Substitutions in a nanobody against a Kazal-like domain

The target was a Kazal-like domain-containing protein from Bacteroidota, possibly one domain of a longer chain.

Target sequence: MKKFLSLLALPLLLAACQRETAPTSDCIDTSKIRKDAMCTMEYAPVCGCDGKTYGNACQATNAGVTKFTQGACAGQ

Starting nanobody, numbered sequentially along the chain: QVQLQESGGGLVQPGGSLRLSCAASGTPSSLYYAGWYRQAPGKERELVASITYGGNALYAESVEGRFTISRDNVKNTLYLQMNSLKPEDTAMYYCRDLMSGSWGQGTQVTVSS

The predicted pose of the binder on its target:
Amino acid sequence: MKKFLSLLALPLLLAACQRETAPTSDCIDTSKIRKDAMCTMEYAPVCGCDGKTYGNACQATNAGVTKFTQGACAGQ
Amino acid sequence: QVQLQESGGGLVQPGGSLRLSCAASGTPSSLYYAGWYRQAPGKERELVASITYGGNALYAESVEGRFTISRDNVKNTLYLQMNSLKPEDTAMYYCRDLMSGSWGQGTQVTVSS
Repeated sequence: MKKFLSLLALPLLLAACQRETAPTSDCIDTSKIRKDAMCTMEYAPVCGCDGKTYGNACQATNAGVTKFTQGACAGQ
Repeated sequence: QVQLQESGGGLVQPGGSLRLSCAASGTPSSLYYAGWYRQAPGKERELVASITYGGNALYAESVEGRFTISRDNVKNTLYLQMNSLKPEDTAMYYCRDLMSGSWGQGTQVTVSS
């Protein structure tokens, strides 16, 4: 008999790149965290290297983020 | 309103380097939060790097490790050192005061093999 169920196991192998697994110690520079710094209210989202969407680059910078990609993180 | 003037663009071969400058003037002439943007033909203008008055920098992943943003607060000048240039870096580069939203006129960077 031919195996018809082998195709269902393959989708789990495609999740090799997880957005929440970004290395936070290389991403966040704690010396750069500014809890009280003002940011503009411009909405121009960036996806931080920590996998978190920031409303703009100023907010990411004040959270200590050092790198980003354009736009909101996938699924956010 | 701050006025911004970029310079230092040009034509370079892949792997080459350029240093962009952005001189701020006007009232006020100080940049609290500033950045470099770029716009390739047919694409939206995108943030490349930004820097706070205190020197905290943030980079797009596409340029991290190759580009360095810096500032001279005495001269009110913003810099972008671009190393290991690639054809995909070809764009008009703009300086922006991110507090006021003011833009410079742009300087062209062309990386061509």

All structures and outcomes were computed, and none was measured in an assay.

In the first trial, L58W+Y59W was predicted to be unfavorable for binding. It placed two bulky indole rings side by side in the binder's CDR2. Neither the starting design nor the variant could be positioned reliably on the target, so contacts offered no explanation. The starting design remained the template for further substitutions.

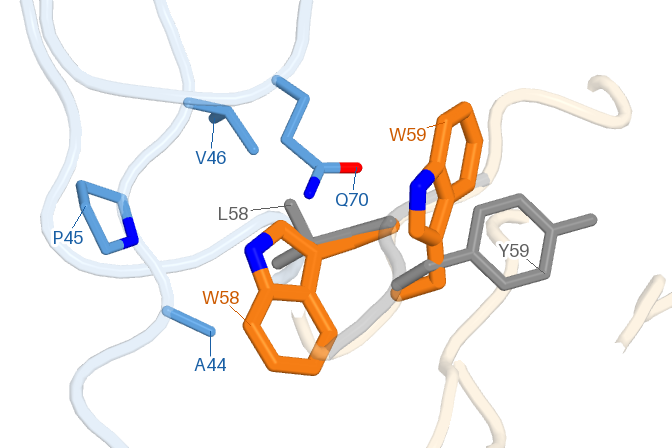
L58W+Y59W near target Ala44, Pro45, Val46 and Gln70, with the old binder laid onto the new pose (old side chains gray, new ones orange, target residues blue). In every panel, a dashed line is a polar contact in that particular model; the text follows the consensus of the predictions, so the two can differ.

For S50T+R96H, the predicted outcome was a loss of affinity. The pair added a methyl group in CDR2 and replaced a long, positive CDR3 side chain with a shorter, mostly neutral ring. The binding mode remained uncertain, and neither substitution was kept.

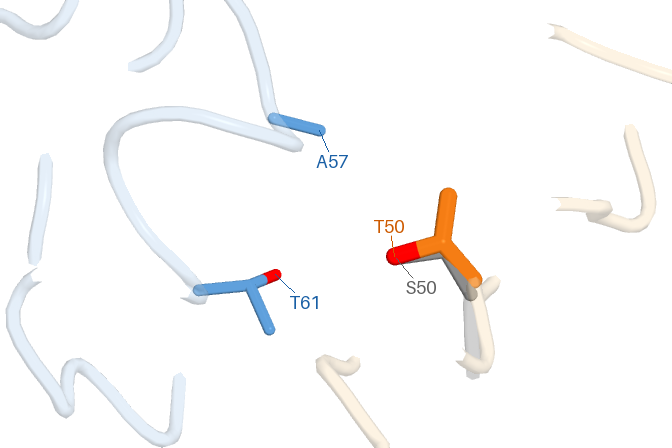
S50T, shown with target Ala57 and Thr61.

Introduced into the starting design, G54E improved predicted binding. A well-defined complex now emerged, in which the new CDR2 glutamate formed a salt bridge with Arg34 in a target loop. Glycine had no side chain to offer this arginine, so the charge pairing may have helped settle the binder in place. This variant became the template.

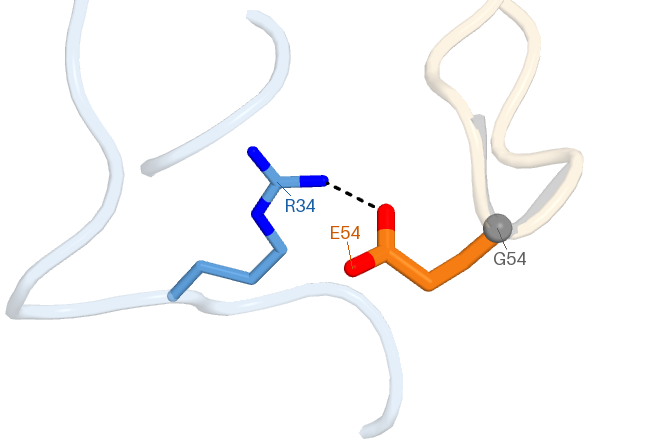
G54E, shown with target Arg34.

Modelled binding was severely impaired by L58F. In the template, binder Leu58 nestled against Ala57 of the target helix and the stretch from Val65 to Phe68. With phenylalanine, the complex was no longer well defined. Both side chains are hydrophobic, which suggested that the site was selective for size and shape, accepting a branched chain more readily than a broad, flat ring.

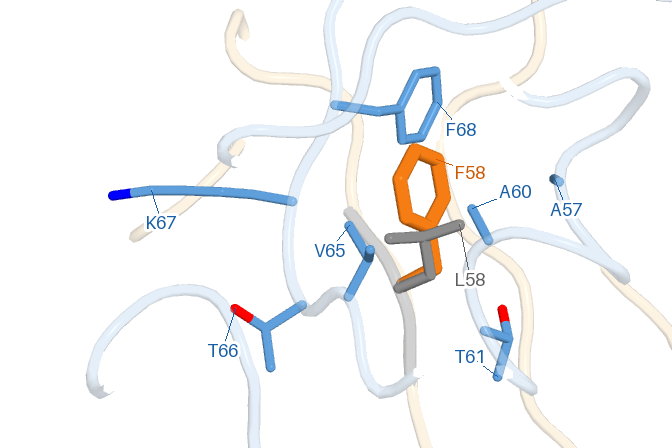
L58F laid onto the earlier design's pose, with target Ala57, Ala60, Thr61 and Val65 to Phe68.

The next trial, L98F, gave essentially no predicted change from the template. Leu98 in CDR3 only grazed target Thr40, and phenylalanine did the same. The larger ring apparently found little extra surface to cover, and leucine was retained.

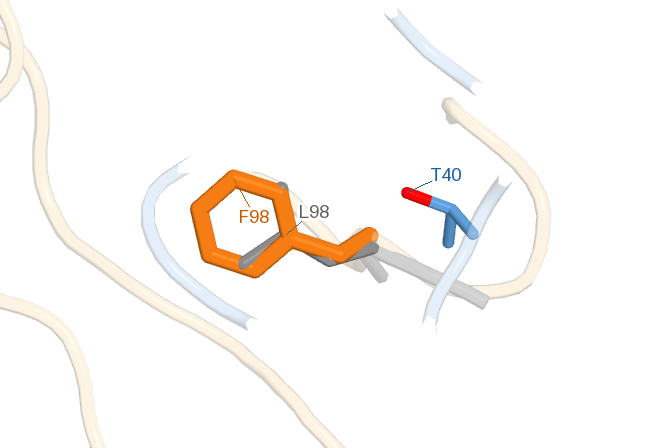
L98F, shown with target Thr40.

Y33T was computed to be unfavorable for binding. Tyr33 in CDR1 had rested on Cys58 of the target helix and hydrogen-bonded to its backbone. Threonine kept a hydroxyl but was probably too short to cover the same surface. The variant had no dependable binding mode and was set aside.

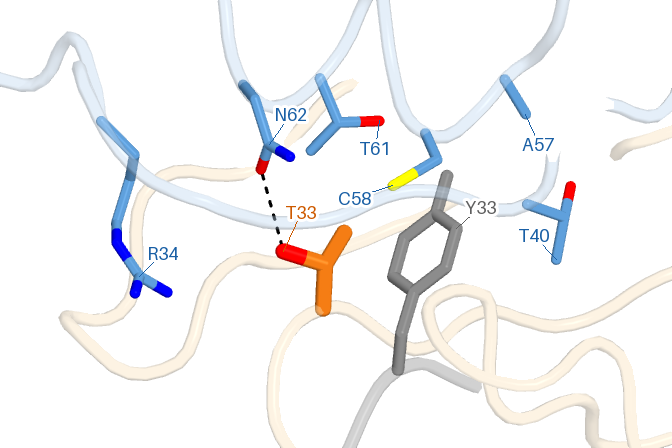
Y33T, shown with target Arg34, Thr40, Ala57, Cys58, Thr61 and Asn62.

With L58R, the prediction was a large loss of affinity. The snug fit of binder Leu58 against target Ala57 and Val65 to Phe68 gave way to an uncertain complex. Arginine would have brought a long, charged group into a site that suited a compact hydrocarbon, where giving up its surrounding water was likely to be costly.

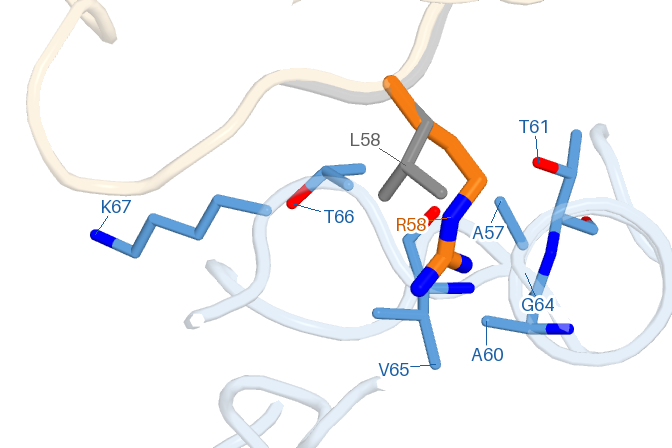
L58R laid onto the earlier design's pose, with target Ala57, Ala60, Thr61 and Gly64 to Lys67.

Made in the same template, Y33F was an improvement for predicted binding. Removing the hydroxyl eliminated the hydrogen bond to target Cys58, but the ring still lay against that residue and now also met target Ala57. Elsewhere, binder Met99 gained contact with target Thr40. Taken with the threonine result, this implied that the ring mattered more than the hydrogen bond. The Phe33 variant became the template.

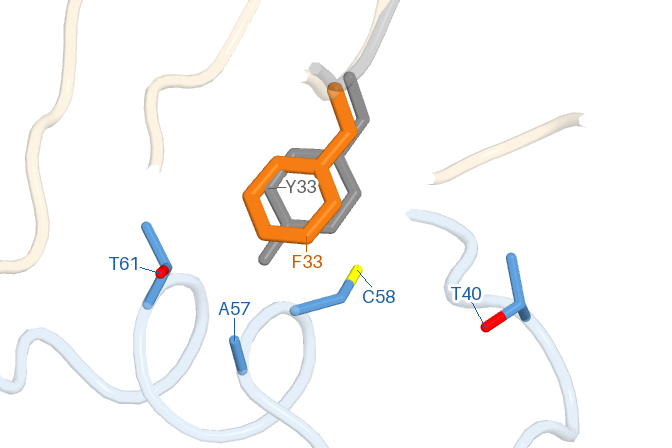
Y33F, shown with target Thr40, Ala57, Cys58 and Thr61.

Predicted binding was strongly impaired under L58R+R96Y, and the binder lost its defined placement. The pair removed both the packing of binder Leu58 and a salt bridge from binder Arg96 to target Glu42. Because L58R had been very damaging alone, the result said little about tyrosine at position 96. Both were discarded.

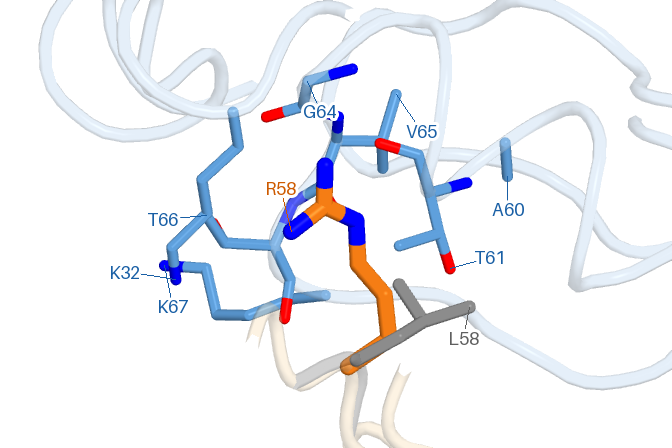
L58R from this pair, laid onto the earlier design's pose, with target Lys32, Ala60, Thr61 and Gly64 to Lys67.

A57L was a large predicted regression from the template. The binder's Ala57, in CDR2, had only brushed target Lys32, Val65 and Thr66, yet with leucine no reliable complex was obtained. Such light contacts did not explain so large an effect, although there may have been little room for a bigger side chain next to binder Leu58.

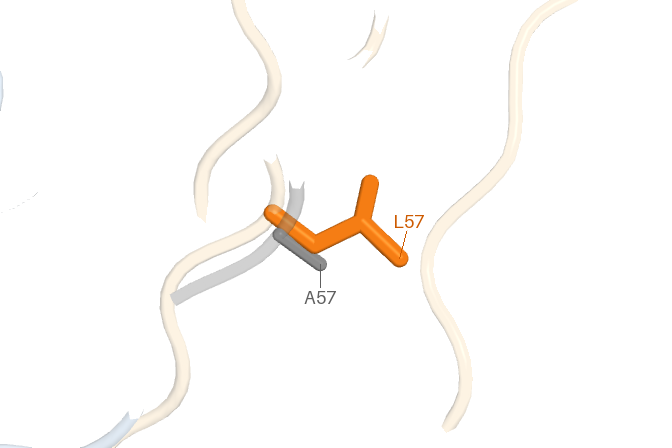
A57L, with no target residue close enough to be drawn.

S50E+L58N was predicted to be highly unfavorable and left the binding mode unresolved. Binder Ser50 had lain lightly against target Ala57 and Thr61, where glutamate would have introduced an unpaired charge. Asparagine, though close to leucine in size, would have put a polar amide in the site filled by binder Leu58. Either could have caused the decline, and neither was kept.

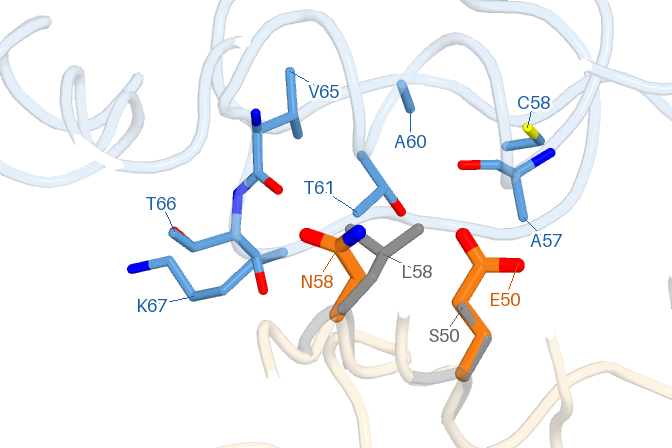
S50E+L58N laid onto the earlier design's pose, with target Ala57, Cys58, Ala60, Thr61 and Val65 to Lys67.

For S30G, the predicted outcome was no appreciable change in affinity. Neither serine nor glycine at this CDR1 position made a persistent contact with the target, so there was little to lose or gain. The template stayed as it was.

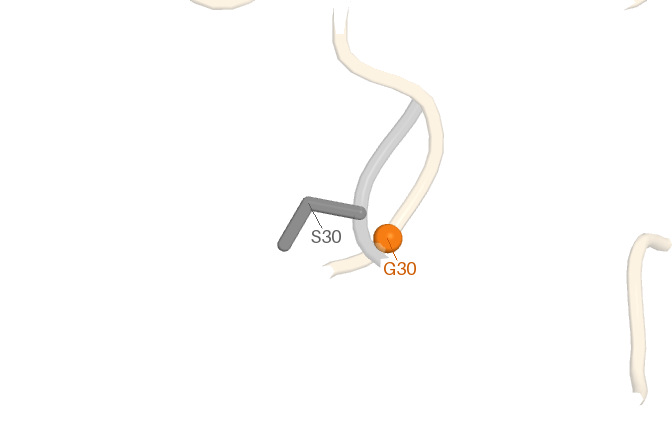
S30G, with no target residue close enough to be drawn.

Introduced together, A34L+T52S improved modelled binding. Position 34 in CDR1 had no lasting target contact as either alanine or leucine, and serine at CDR2 position 52 gave up threonine's light touch on target Thr61. Binder Phe33 now leaned on Thr61, and binder Glu54 regained its salt bridge to target Arg34, which had lapsed in the template. Meanwhile, binder Glu61 and Met99 lost their packing on target Phe68 and Thr40, respectively. The benefit was therefore probably indirect, perhaps a reseating of the loops, and could not be assigned to either substitution. Both were carried forward.

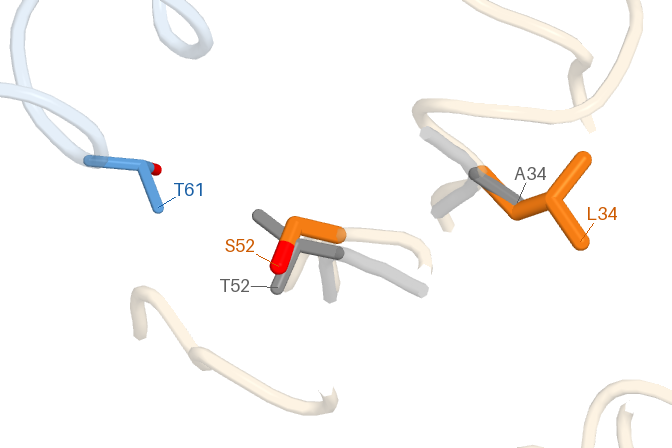
A34L+T52S, shown with target Thr61.

Predicted binding was preserved under Y59F. This CDR2 residue formed backbone-to-backbone hydrogen bonds with target Thr66 and Phe68, at the start of a target strand. Phenylalanine made the same bonds, which did not involve the tyrosine hydroxyl. With no clear gain, Tyr59 was retained.

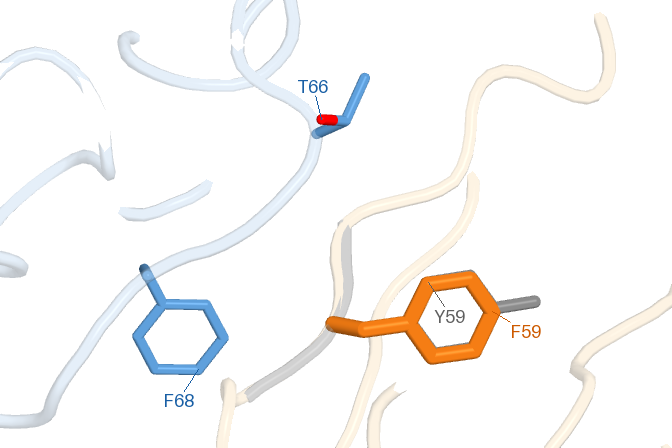
Y59F, shown with target Thr66 and Phe68.

F33N fell far below the template in predicted binding. Binder Phe33 had covered Cys58 and Thr61 on the target helix, whereas asparagine reached Cys58 alone. As with threonine earlier, a small polar side chain seemed a poor replacement for the broad nonpolar face of a ring.

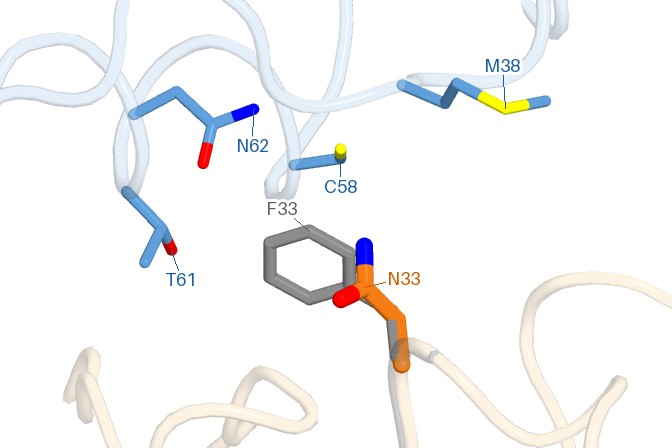
F33N, shown with target Met38, Cys58, Thr61 and Asn62.

L58H+L98D was computed to be very unfavorable, with no dependable placement on the target. Histidine put a polar ring where binder Leu58 had packed, and aspartate put a charge where binder Leu98 had skimmed target Thr40 and Ala57. The earlier single substitutions made position 58 the likelier cause, but the two effects were not separated. Neither change was adopted.

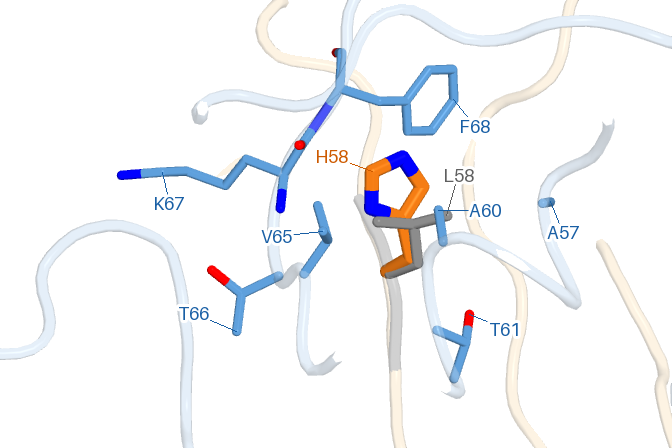
L58H from this pair, laid onto the earlier design's pose, with target Ala57, Ala60, Thr61 and Val65 to Phe68.

The predicted outcome of R96K was essentially unchanged affinity. Lysine maintained the salt bridge that binder Arg96 had made with Glu42 in a target loop. A positive charge on a long, flexible side chain appeared sufficient here, and the template kept its arginine.

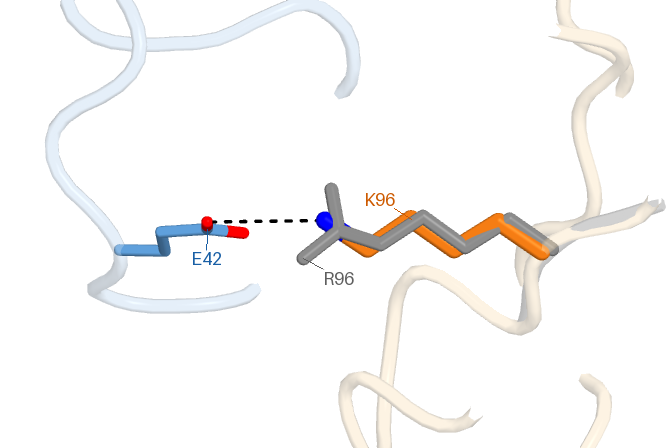
R96K, shown with target Glu42.

Introduced into the template, Y59Q was a neutral change for predicted binding. The main-chain hydrogen bonds to target Thr66 and Phe68 survived even without an aromatic ring. Binder Glu61 gained packing on target Phe68, and binder Glu64 formed a salt bridge with target Lys67, but these additions brought no net benefit. Tyr59 again stayed.

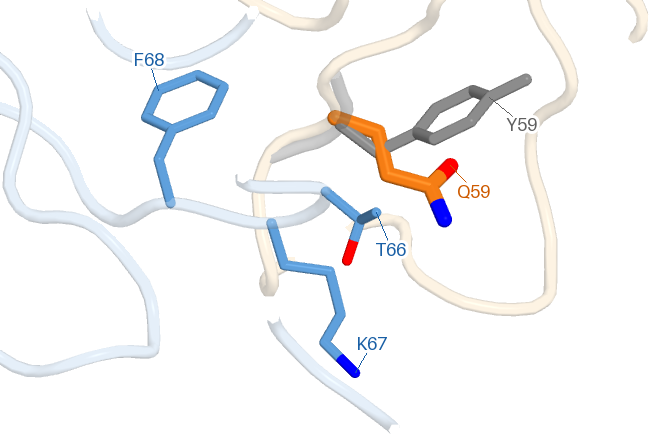
Y59Q, shown with target Thr66, Lys67 and Phe68.

Modelled binding was improved under S30R+L98M. Binder Arg30, like the serine before it, had no stable target contact, and binder Met98 grazed target Thr40 and Ala57 much as leucine had. The neighboring Met99 recovered its packing on Thr40, while the bridge from binder Glu54 to target Arg34 disappeared. A small adjustment of CDR3 may have helped, but the contacts did not clearly explain the gain or show which substitution supplied it. Both were kept.

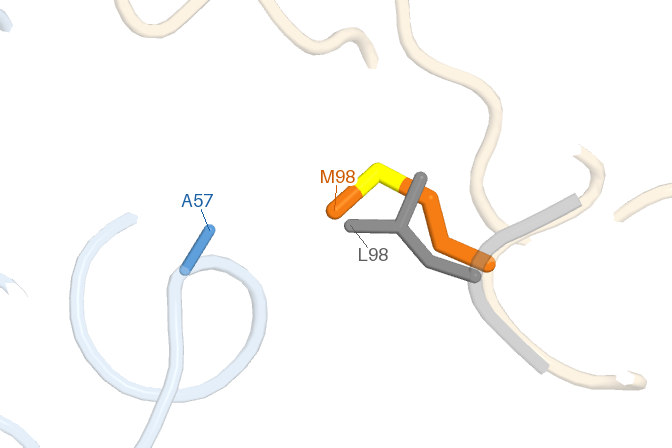
L98M from this pair, shown with target Ala57.

This variant, S30R+Y33F+A34L+T52S+G54E+L98M relative to the start, was the best design overall. Its predicted binding was far better than that of the starting nanobody, and its interface was modelled with confidence.

Final sequence: QVQLQESGGGLVQPGGSLRLSCAASGTPSRLYFLGWYRQAPGKERELVASISYEGNALYAESVEGRFTISRDNVKNTLYLQMNSLKPEDTAMYYCRDMMSGSWGQGTQVTVSS

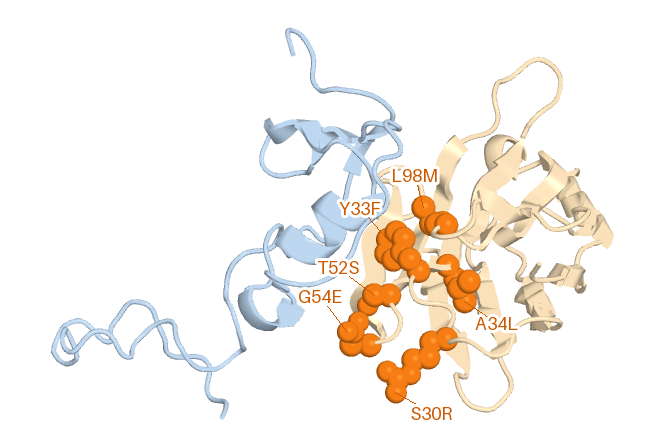
The final complex, with the target pale blue, the binder pale orange and side chains that differ from the start as orange spheres.

Taken together, the predictions favored a binder that covered the target helix and adjoining strand with well-fitted nonpolar side chains. Binder position 58 called for leucine, set against target Ala57 and Val65 to Phe68, and every variant that replaced it fared worse. Position 33 called for an aromatic ring, preferably phenylalanine, on target Ala57, Cys58 and Thr61. Binder Met99 extended this coverage to target Cys39 and Thr40, although it was never varied.

Along the strand, the favored arrangement used main-chain hydrogen bonds from binder Tyr59 to target Thr66 and Phe68, and position 59 accepted phenylalanine or glutamine as well. Unvaried framework residues added to it: binder Leu47, Ala60 and Glu61 met target Phe68, Glu46 and Leu47 met Gln70, and Glu64 met Lys67. Target Glu42 paired equally well with arginine or lysine at binder position 96. Glutamate at position 54 helped at first, but its bridge to target Arg34 was absent from the final model and appeared dispensable by then.

The changes to avoid, according to the predictions, were aromatic, charged or polar replacements for binder Leu58, small polar residues at position 33, and enlargement of binder Ala57 to leucine.